Nanobody substitutions against a bacterial hydroxylase domain

The target was a bacterial aspartyl/asparaginyl/proline hydroxylase domain-containing protein.

Target sequence: MSFLSAFAEEQGGELSRAKLVSLPPGHRVYPHIDRGEYYALRNRYHLVLQAGAGSWLKTADETVHMQEGELWWFDNKSIHEAFNGTDTDRIHFIFDLKPGATND

Starting nanobody, numbered sequentially along the chain: EVQLVESGGGLVQPGGSLRLSCAASGRTSGILAMGWFRQAPGKGRELVASIISSSGSTYYPDSVEGRFTISRDNAKRMVYLQMNSLRAEDTAVYYCAAIRYFGGPPVTLYWGQGTQVTVSS

Computed backbone of the complex, before any changes:
């Protein structure tokens, strides 16, 4: 059983979108909320593949450096932003789980 | 260790097509996803396609969607990037990448050596 299948089962959710994303050196994701029904129904997870020490995520209550190898969840329905202040790409694997197999 | 070997790069005219191949070998258990990145001179690496090992689901950024297609061999050790309607801005070194992860550290990101794609009129 793959990690994604096992994790979705453990969380009681259904795997939706999954993708690799990069944020180049010096680039940022400006403050925003992930809007719409798709995001409202799903939890978004980040598996951190590559992230230098000057890369950070800011949410409403905290600023964090998500370290390589960590699996993170944060409330993407509240304002958040990110910045890659390093000289290497920030690379995350992002996937969404829809809670409850009988959603809706 | 996972070893990735790319092939298929070259020189092509605008509007042309090219197919890149990536062979994965070694310890391929736990590969979560594979993908293709590209790097143009003076720029960071950009994801251009990814495929999830368990589901076969694919993702493309807007810059290549509709022109590039990632696919895999049933043997599960080959990944391809079909590039159609090539443009000068597609000129870059293309890298195959693989993610190995079992639900906790370490996560390992493997890269091939890269293959040059040049689109020139």
């Amino acid at each position: 059983m793959s990690f994604l299948s096992a994790f979705a089962e453990e969380q009681g959710g259904e795997l939706s979108r999954a993708k690799l994303v990069s944020l180049p050196p010096g680039h940022r994701v400006y403050p925003h909320i992930d809007r719409g029904e798709y995001y409202a129904l799903r939890n978004r997870y980040h598996l951190v593949l590559q992230a230098g020490a000057g890369s950070w995520l800011k949410t409403a209550d905290e600023t964090v450096h998500m370290q390589e190898g960590e699996l993170w969840w944060f409330d993407n329905k509240s304002i958040h932003e990110a910045f890659n202040g390093t000289d290497t790409d920030r690379i995350h694997f992002i996937f969404d789980l829809k809670p409850g197999a009988t959603n809706d | 260790e996972v070893q990735l070997v790319e092939s298929g790069g070259g020189l092509v005219q605008p509007g042309g097509s090219l197919r890149l191949s990536c062979a994965a070998s070694g310890r391929t258990s736990g590969i979560l996803a594979m993908g293709w990145f590209r790097q143009a001179p003076g720029k960071g690496r950009e994801l251009v396609a990814s495929i999830i090992s368990s589901s076969g689901s694919t993702y493309y950024p807007d810059s290549v969607e509709g022109r590039f297609t990632i696919s895999r061999d049933n043997a599960k050790r080959m990944v391809y990037l079909q590039m159609n309607s090539l443009r000068a801005e597609d000129t870059a070194v293309y890298y195959c990448a693989a993610i190995r992860y079992f639900g906790g550290p370490p996560v390992t990101l493997y890269w091939g050596q890269g293959t040059q794609v040049t689109v020139s009129s």

All structures and effects on binding described here were predicted rather than measured, and they may be mistaken.

Trial 1. Substituting binder Ala33 to Pro, in CDR1, ranked far worse than the starting design, which served as the reference. Ala33 had rested against Phe93 on a strand of the target, whereas the proline variant could not be placed on the target with confidence. Proline restricts the backbone and removes its amide hydrogen, so it may have distorted this part of CDR1. Alanine was kept.

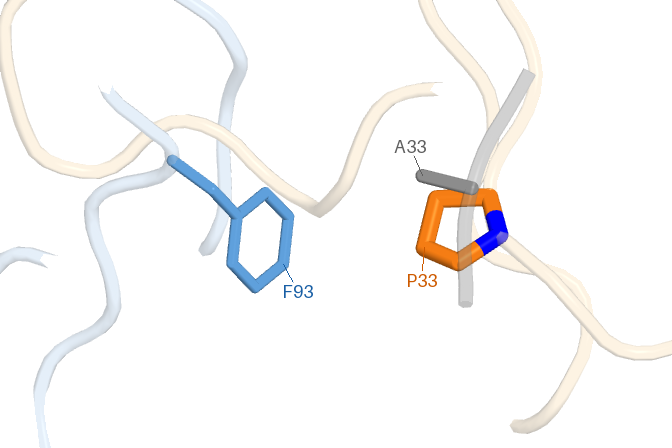
Ala33 to Pro near target Phe93, with the variant laid onto the earlier design's pose, the old side chain in gray, the new one in orange and target residues in blue. In every panel, a dashed line is a polar contact in that particular model; the text follows the consensus of the predictions, so the two can differ.

Trial 2. Phe102 to Gln, in the binder's CDR3, improved predicted binding, and the variant became the reference. The phenylalanine had only grazed target Phe3, and the glutamine made no persistent contact with the target, so no new interaction explained the gain. One possibility is that a polar side chain suited this apparently exposed position better than a large hydrophobic ring.

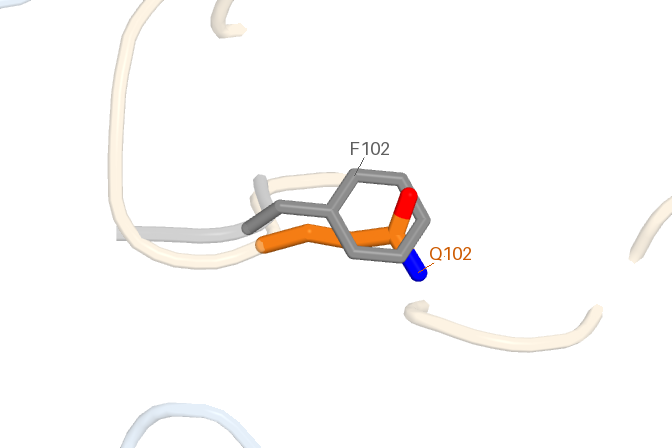
Phe102 to Gln, with no target residue near enough to be drawn.

Trial 3. Changing binder Tyr59 to Ile, in CDR2, was computed to be unfavorable and was not carried forward. Tyrosine had lain against target Lys19 and Val21, while isoleucine reached only Lys19. Binder Ile52 also lost its contact with target Phe93. A flat ring can cover more of a strand's surface than a short, branched side chain, which may explain the difference.

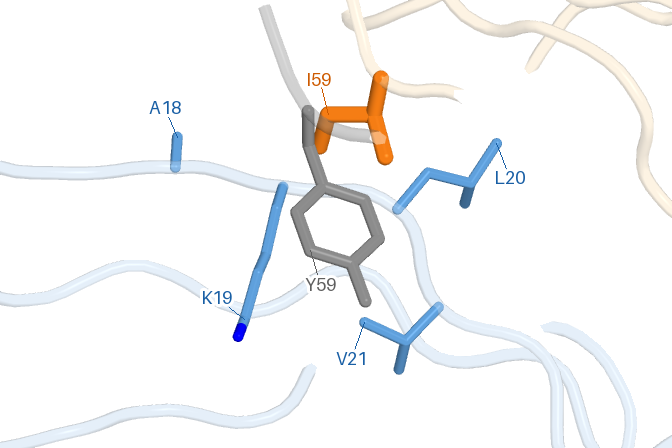
Tyr59 to Ile beside target Ala18, Lys19, Leu20 and Val21.

Trial 4. With binder Leu32 changed to Pro in CDR1, predicted binding was greatly reduced. Leucine had bridged Phe3 and Leu4 of the target's N-terminal helix and Phe93 on a strand, and no reliable complex was predicted without it. Proline probably lacked the reach to fill this hydrophobic junction and may also have bent the loop. The reference stayed as it was.

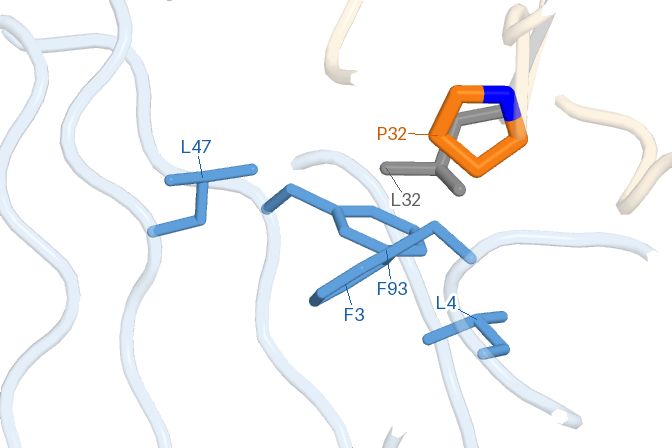
Leu32 to Pro among target Phe3, Leu4, Leu47 and Phe93.

Trial 5. The CDR3 substitution Tyr101 to Phe ranked worse, so the binder kept its tyrosine. Both rings packed against target Phe3 and Leu47, and binder Ile99 even gained a contact with target Phe93, so the contacts did not account for the decline. Since the two side chains differ only by a hydroxyl, that group presumably contributed something, although no hydrogen bond from it to the target was seen.

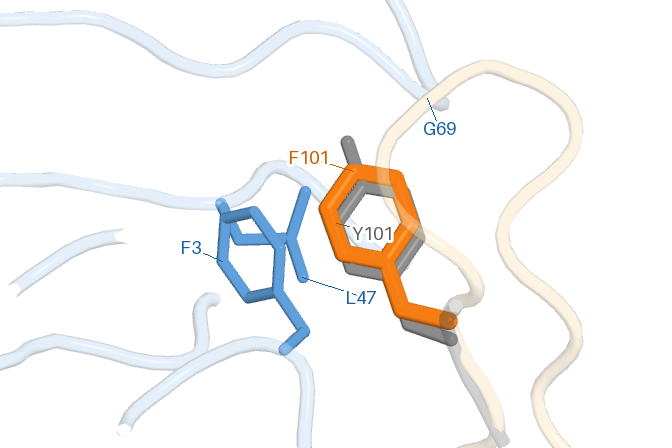
Tyr101 to Phe beside target Phe3, Leu47 and Gly69.

Trial 6. Binder Leu32 to Phe was computed to be strongly unfavorable. The ring still touched target Phe3 and Phe93, but it met target Leu47 in place of Leu4, and the neighboring binder Ala33 came away from target Phe93. Together with the proline result, this suggested that the junction needed leucine's particular size and shape as well as its hydrophobicity. Leucine was retained.

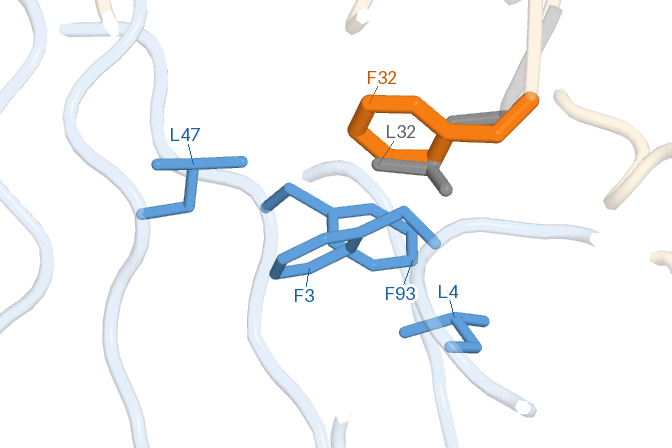
Leu32 to Phe among target Phe3, Leu4, Leu47 and Phe93.

Trial 7. Predicted binding fell sharply when binder Tyr101 was changed to Val. Where tyrosine had spanned target Phe3 and Leu47, the valine variant had no dependable binding position at all. Valine is hydrophobic but short, and the milder penalty for phenylalanine suggested that the ring supplied much of what this position needed. The substitution was dropped.

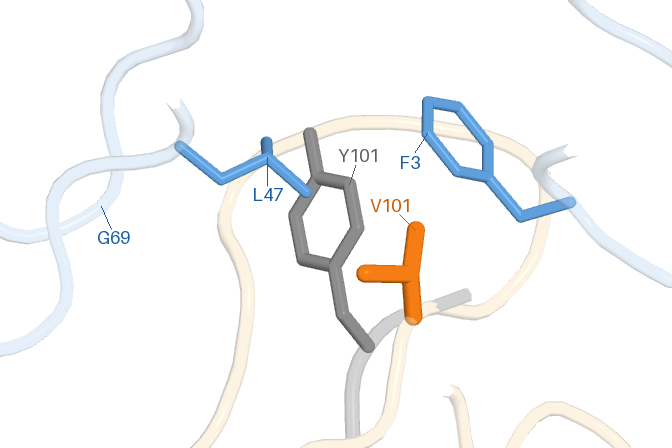
Tyr101 to Val near target Phe3, Leu47 and Gly69.

Trial 8. Leu109 to Gln, late in the binder's CDR3, ranked far worse and left the reference unchanged. Leucine had made only light contact with target Gln50 and Ile91, yet the variant's placement on the target became uncertain. Those light contacts hardly explained so large an effect. Leucine may have helped hold CDR3 in shape, or a polar amide may have been poorly tolerated beside a hydrophobic surface.

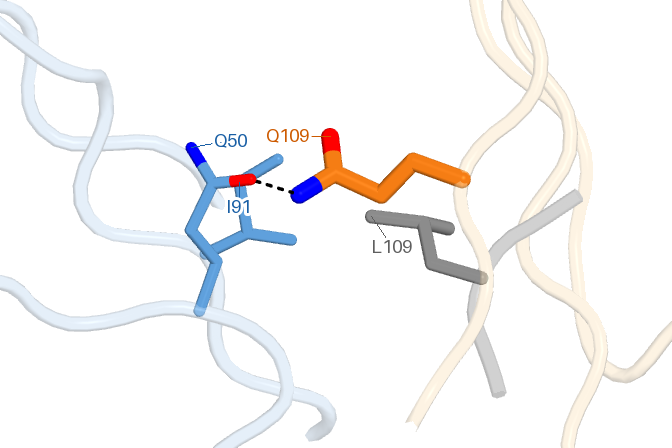
Leu109 to Gln near target Gln50 and Ile91.

Trial 9. Binder Ile99 to Val, in CDR3, was computed to be favorable, and this design became the reference, with Gln102 carried along. Valine kept isoleucine's contacts with target Leu20 and Leu49 despite being one carbon smaller. Elsewhere, binder Arg45 gained a backbone hydrogen bond to target Ser22, and binder Leu109 settled against target Ile91. Trimming the side chain may have let the two surfaces sit closer together.

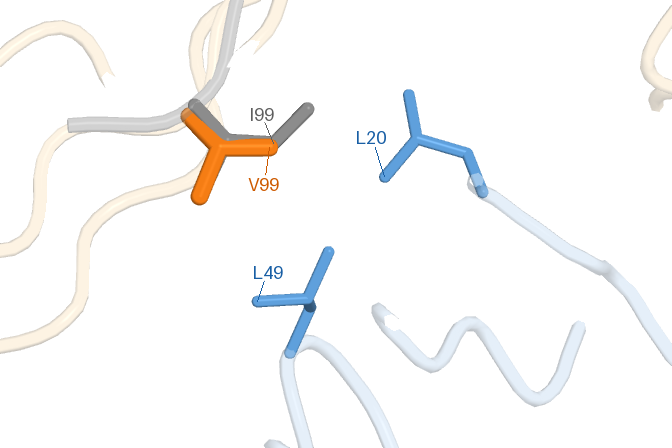
Ile99 to Val against target Leu20 and Leu49.

Trial 10. Replacing binder Gly35 with Asn, at the end of CDR1, greatly reduced predicted binding. Glycine had only just reached target Leu20, and the asparagine variant gave no trustworthy model of the complex. A glycine with few contacts can still matter by leaving room, and here it probably made space for target Leu20 or nearby binder side chains. Glycine stayed.

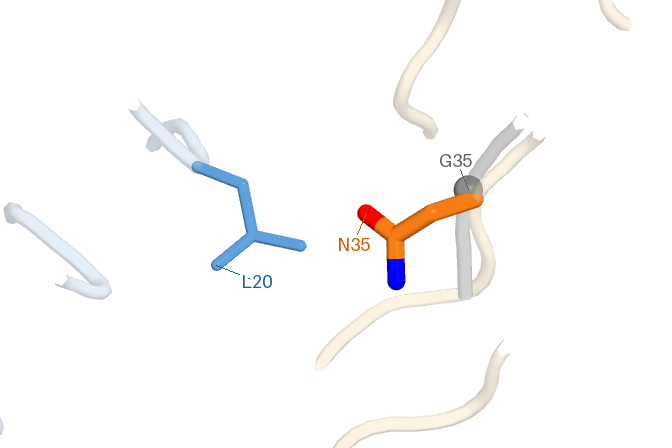
Gly35 to Asn next to target Leu20.

Trial 11. The CDR2 substitution Ile52 to Phe ranked far worse than the reference and was discarded. The ring kept isoleucine's contacts with target Ala18 and Phe93 and added target Leu4 and Leu15, while binder Val107 gained a contact with target Leu49. These additions did not explain the result. The larger, more rigid side chain may have crowded the site, since touching more residues does not ensure a better fit.

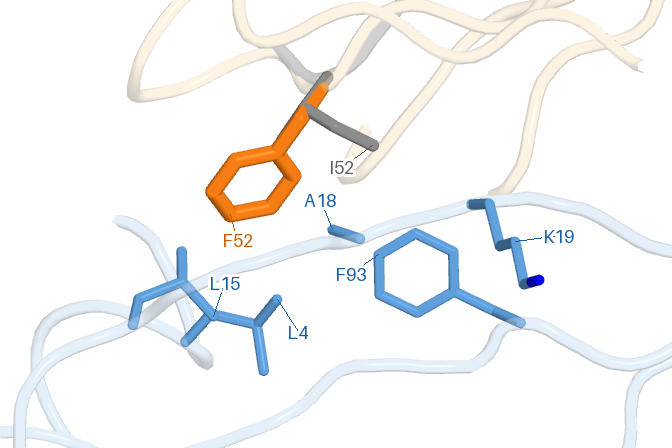
Ile52 to Phe among target Leu4, Leu15, Ala18, Lys19 and Phe93.

Trial 12. Predicted binding improved with binder Ser50 to Asn, in CDR2, and the variant became the reference, keeping Val99 and Gln102. Serine had packed against target Leu20 and hydrogen bonded to its backbone. Asparagine kept these interactions, added a hydrogen bond to the backbone of target Ala18, and lay against target Lys19. Its amide can both donate and accept hydrogen bonds, which likely suited the exposed backbone of this strand. Binder Tyr59 also gained contact with target Arg17, and binder Val107 with target Leu49. The improvement came despite binder Ala33 leaving target Phe93 and binder Phe37 leaving target Ile91.

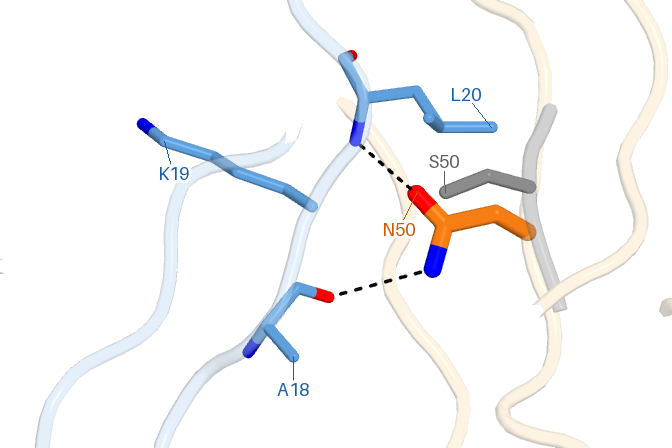
Ser50 to Asn along target Ala18, Lys19 and Leu20.

Trial 13. Binder Ser54 to Asn, also in CDR2, left predicted binding essentially unchanged and was not adopted. Serine had brushed target Ser2, Leu4 and Ser5, whereas asparagine hydrogen bonded to Ser2 and Ser5 and packed against Ser2. Hydrogen bonds at an exposed edge often do little more than replace bonds to water, which may be why these brought no clear gain.

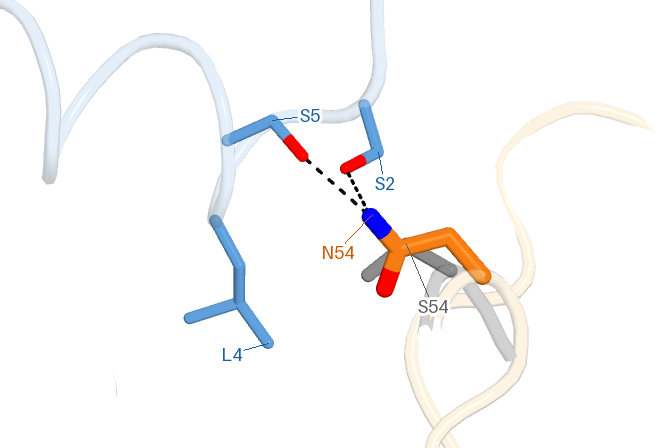
Ser54 to Asn near target Ser2, Leu4 and Ser5.

Trial 14. Changing binder Tyr101 to Arg was computed to be unfavorable, and tyrosine again remained. Arginine kept the contact with target Phe3 but lost target Leu47. Binder Val107 also lost target Gly69, although binder Ala33 regained target Phe93. Arginine's length and flat end may have partly imitated a ring, which would fit a penalty milder than valine's, but its charge was probably a poor match for these hydrophobic partners.

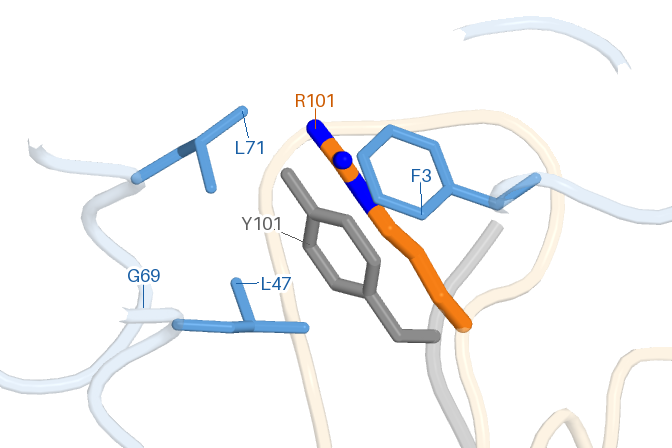
Tyr101 to Arg near target Phe3, Leu47, Gly69 and Leu71.

Trial 15. Binder Tyr59 to Leu ranked far worse and was set aside. In this reference, tyrosine lay against both Arg17 and Lys19 of the target, and leucine retained only Lys19. Binder Asn50 lost its hydrogen bond to target Ala18 and its packing against target Leu20, and binder Leu32 lost target Leu4, while binder Ala33 regained target Phe93. The tyrosine ring thus seemed to help position other parts of the interface as well as making its own contacts.

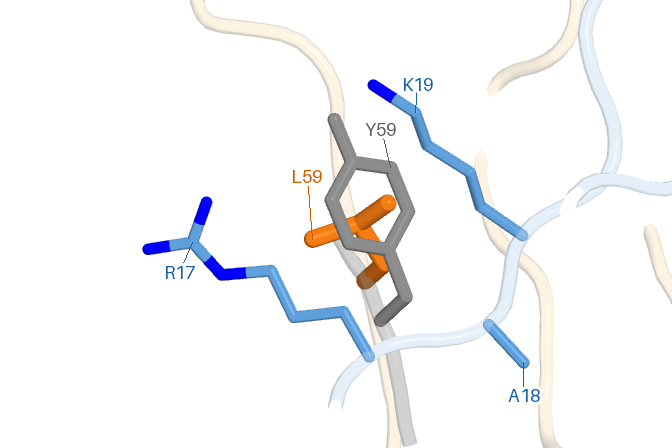
Tyr59 to Leu beside target Arg17, Ala18 and Lys19.

Trial 16. Tyr59 to Ile, now in the binder carrying Val99 and Asn50, greatly reduced predicted binding, a larger penalty than in trial 3. Isoleucine touched target Lys19 but not Arg17. Binder Asn50 lost its hydrogen bond to target Ala18 and its contact with target Lys19, and binder Arg45 lost its backbone hydrogen bond to target Ser22. New contacts from binder Ala33, Phe37 and Leu47 to target Phe93, Ile91 and Val21, respectively, did not compensate. The design may have come to depend more on the tyrosine, which was kept.

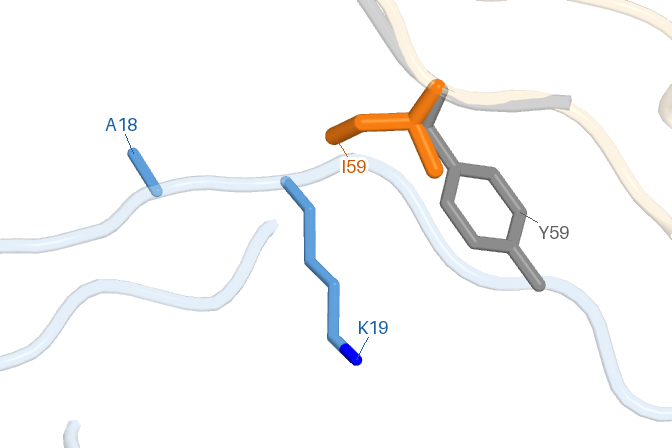
Tyr59 to Ile beside target Ala18 and Lys19, with the old binder laid onto the new pose.

Trial 17. The CDR2 substitution Ser55 to Lys ranked about the same as the reference, so the binder kept serine. Serine had no lasting contact with the target, and lysine only skimmed target Leu15. The position probably faced mostly toward solvent, where a long, charged side chain could be accommodated without contributing much.

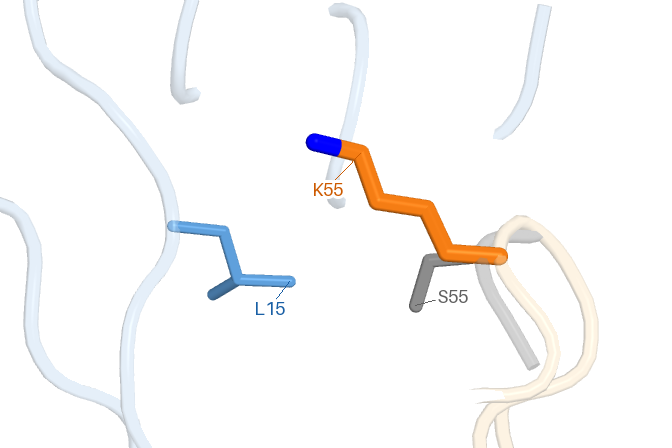
Ser55 to Lys near target Leu15.

Trial 18. Binder Tyr59 to Asp was computed to be strongly unfavorable and was not kept. Aspartate packed against target Lys19 and formed a salt bridge with it, but lost tyrosine's contact with target Arg17. Binder Leu32 came away from target Leu4, binder Phe37 moved from target Leu20 to Ile91, and the backbone hydrogen bond between binder Arg45 and target Ser22 disappeared. Binder Ala33 gained target Leu20 and Phe93. As with leucine and isoleucine, the missing ring was the likely cause, and an exposed salt bridge did not make up for it.

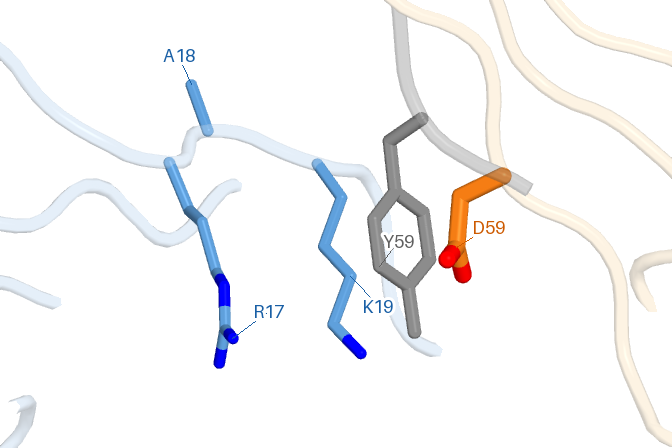
Tyr59 to Asp beside target Arg17, Ala18 and Lys19.

The best design was the reference from trial 12, which combined Phe102 to Gln, Ile99 to Val and Ser50 to Asn. It ranked far better than the starting nanobody, and its interface was predicted with confidence.

Final sequence: EVQLVESGGGLVQPGGSLRLSCAASGRTSGILAMGWFRQAPGKGRELVANIISSSGSTYYPDSVEGRFTISRDNAKRMVYLQMNSLRAEDTAVYYCAAVRYQGGPPVTLYWGQGTQVTVSS

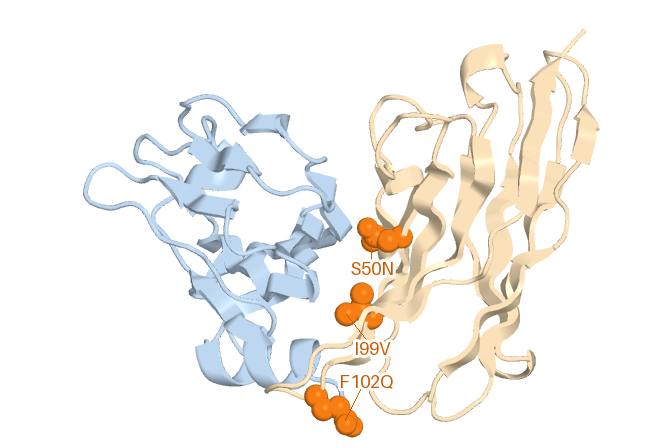
The whole final complex, with the target in pale blue, the binder in pale orange and the side chains that differ from the start as orange spheres.

Against this target, the predictions favored a closely fitted, mainly hydrophobic interface. Binder Leu32 and Ile52 flanked target Phe93, and Tyr101 covered target Phe3 and Leu47, with each preferred over every replacement tried. Binder Val99 and Leu109 met target Leu49, with valine favored over isoleucine at 99 and leucine over glutamine at 109. Binder Phe37 and Leu47 against target Leu20, Val107 against target Leu47, Leu49 and Gly69, and Trp111 against target Ile91 completed the packing, although these positions were never varied.

Along the target strand from Arg17 to Ser22, the predictions favored Asn50 for hydrogen bonding to the backbone and the ring of Tyr59 for lying against target Arg17 and Lys19, with binder Arg45 adding a backbone hydrogen bond. At the margins, glutamine was preferred to phenylalanine at binder position 102, and the substitutions at 54 and 55 made little difference. The changes to avoid, as predicted, were proline at binder positions 32 and 33, phenylalanine at 32 and 52, asparagine in the space left by Gly35, a polar amide at 109, and loss of the tyrosine at 59 or 101.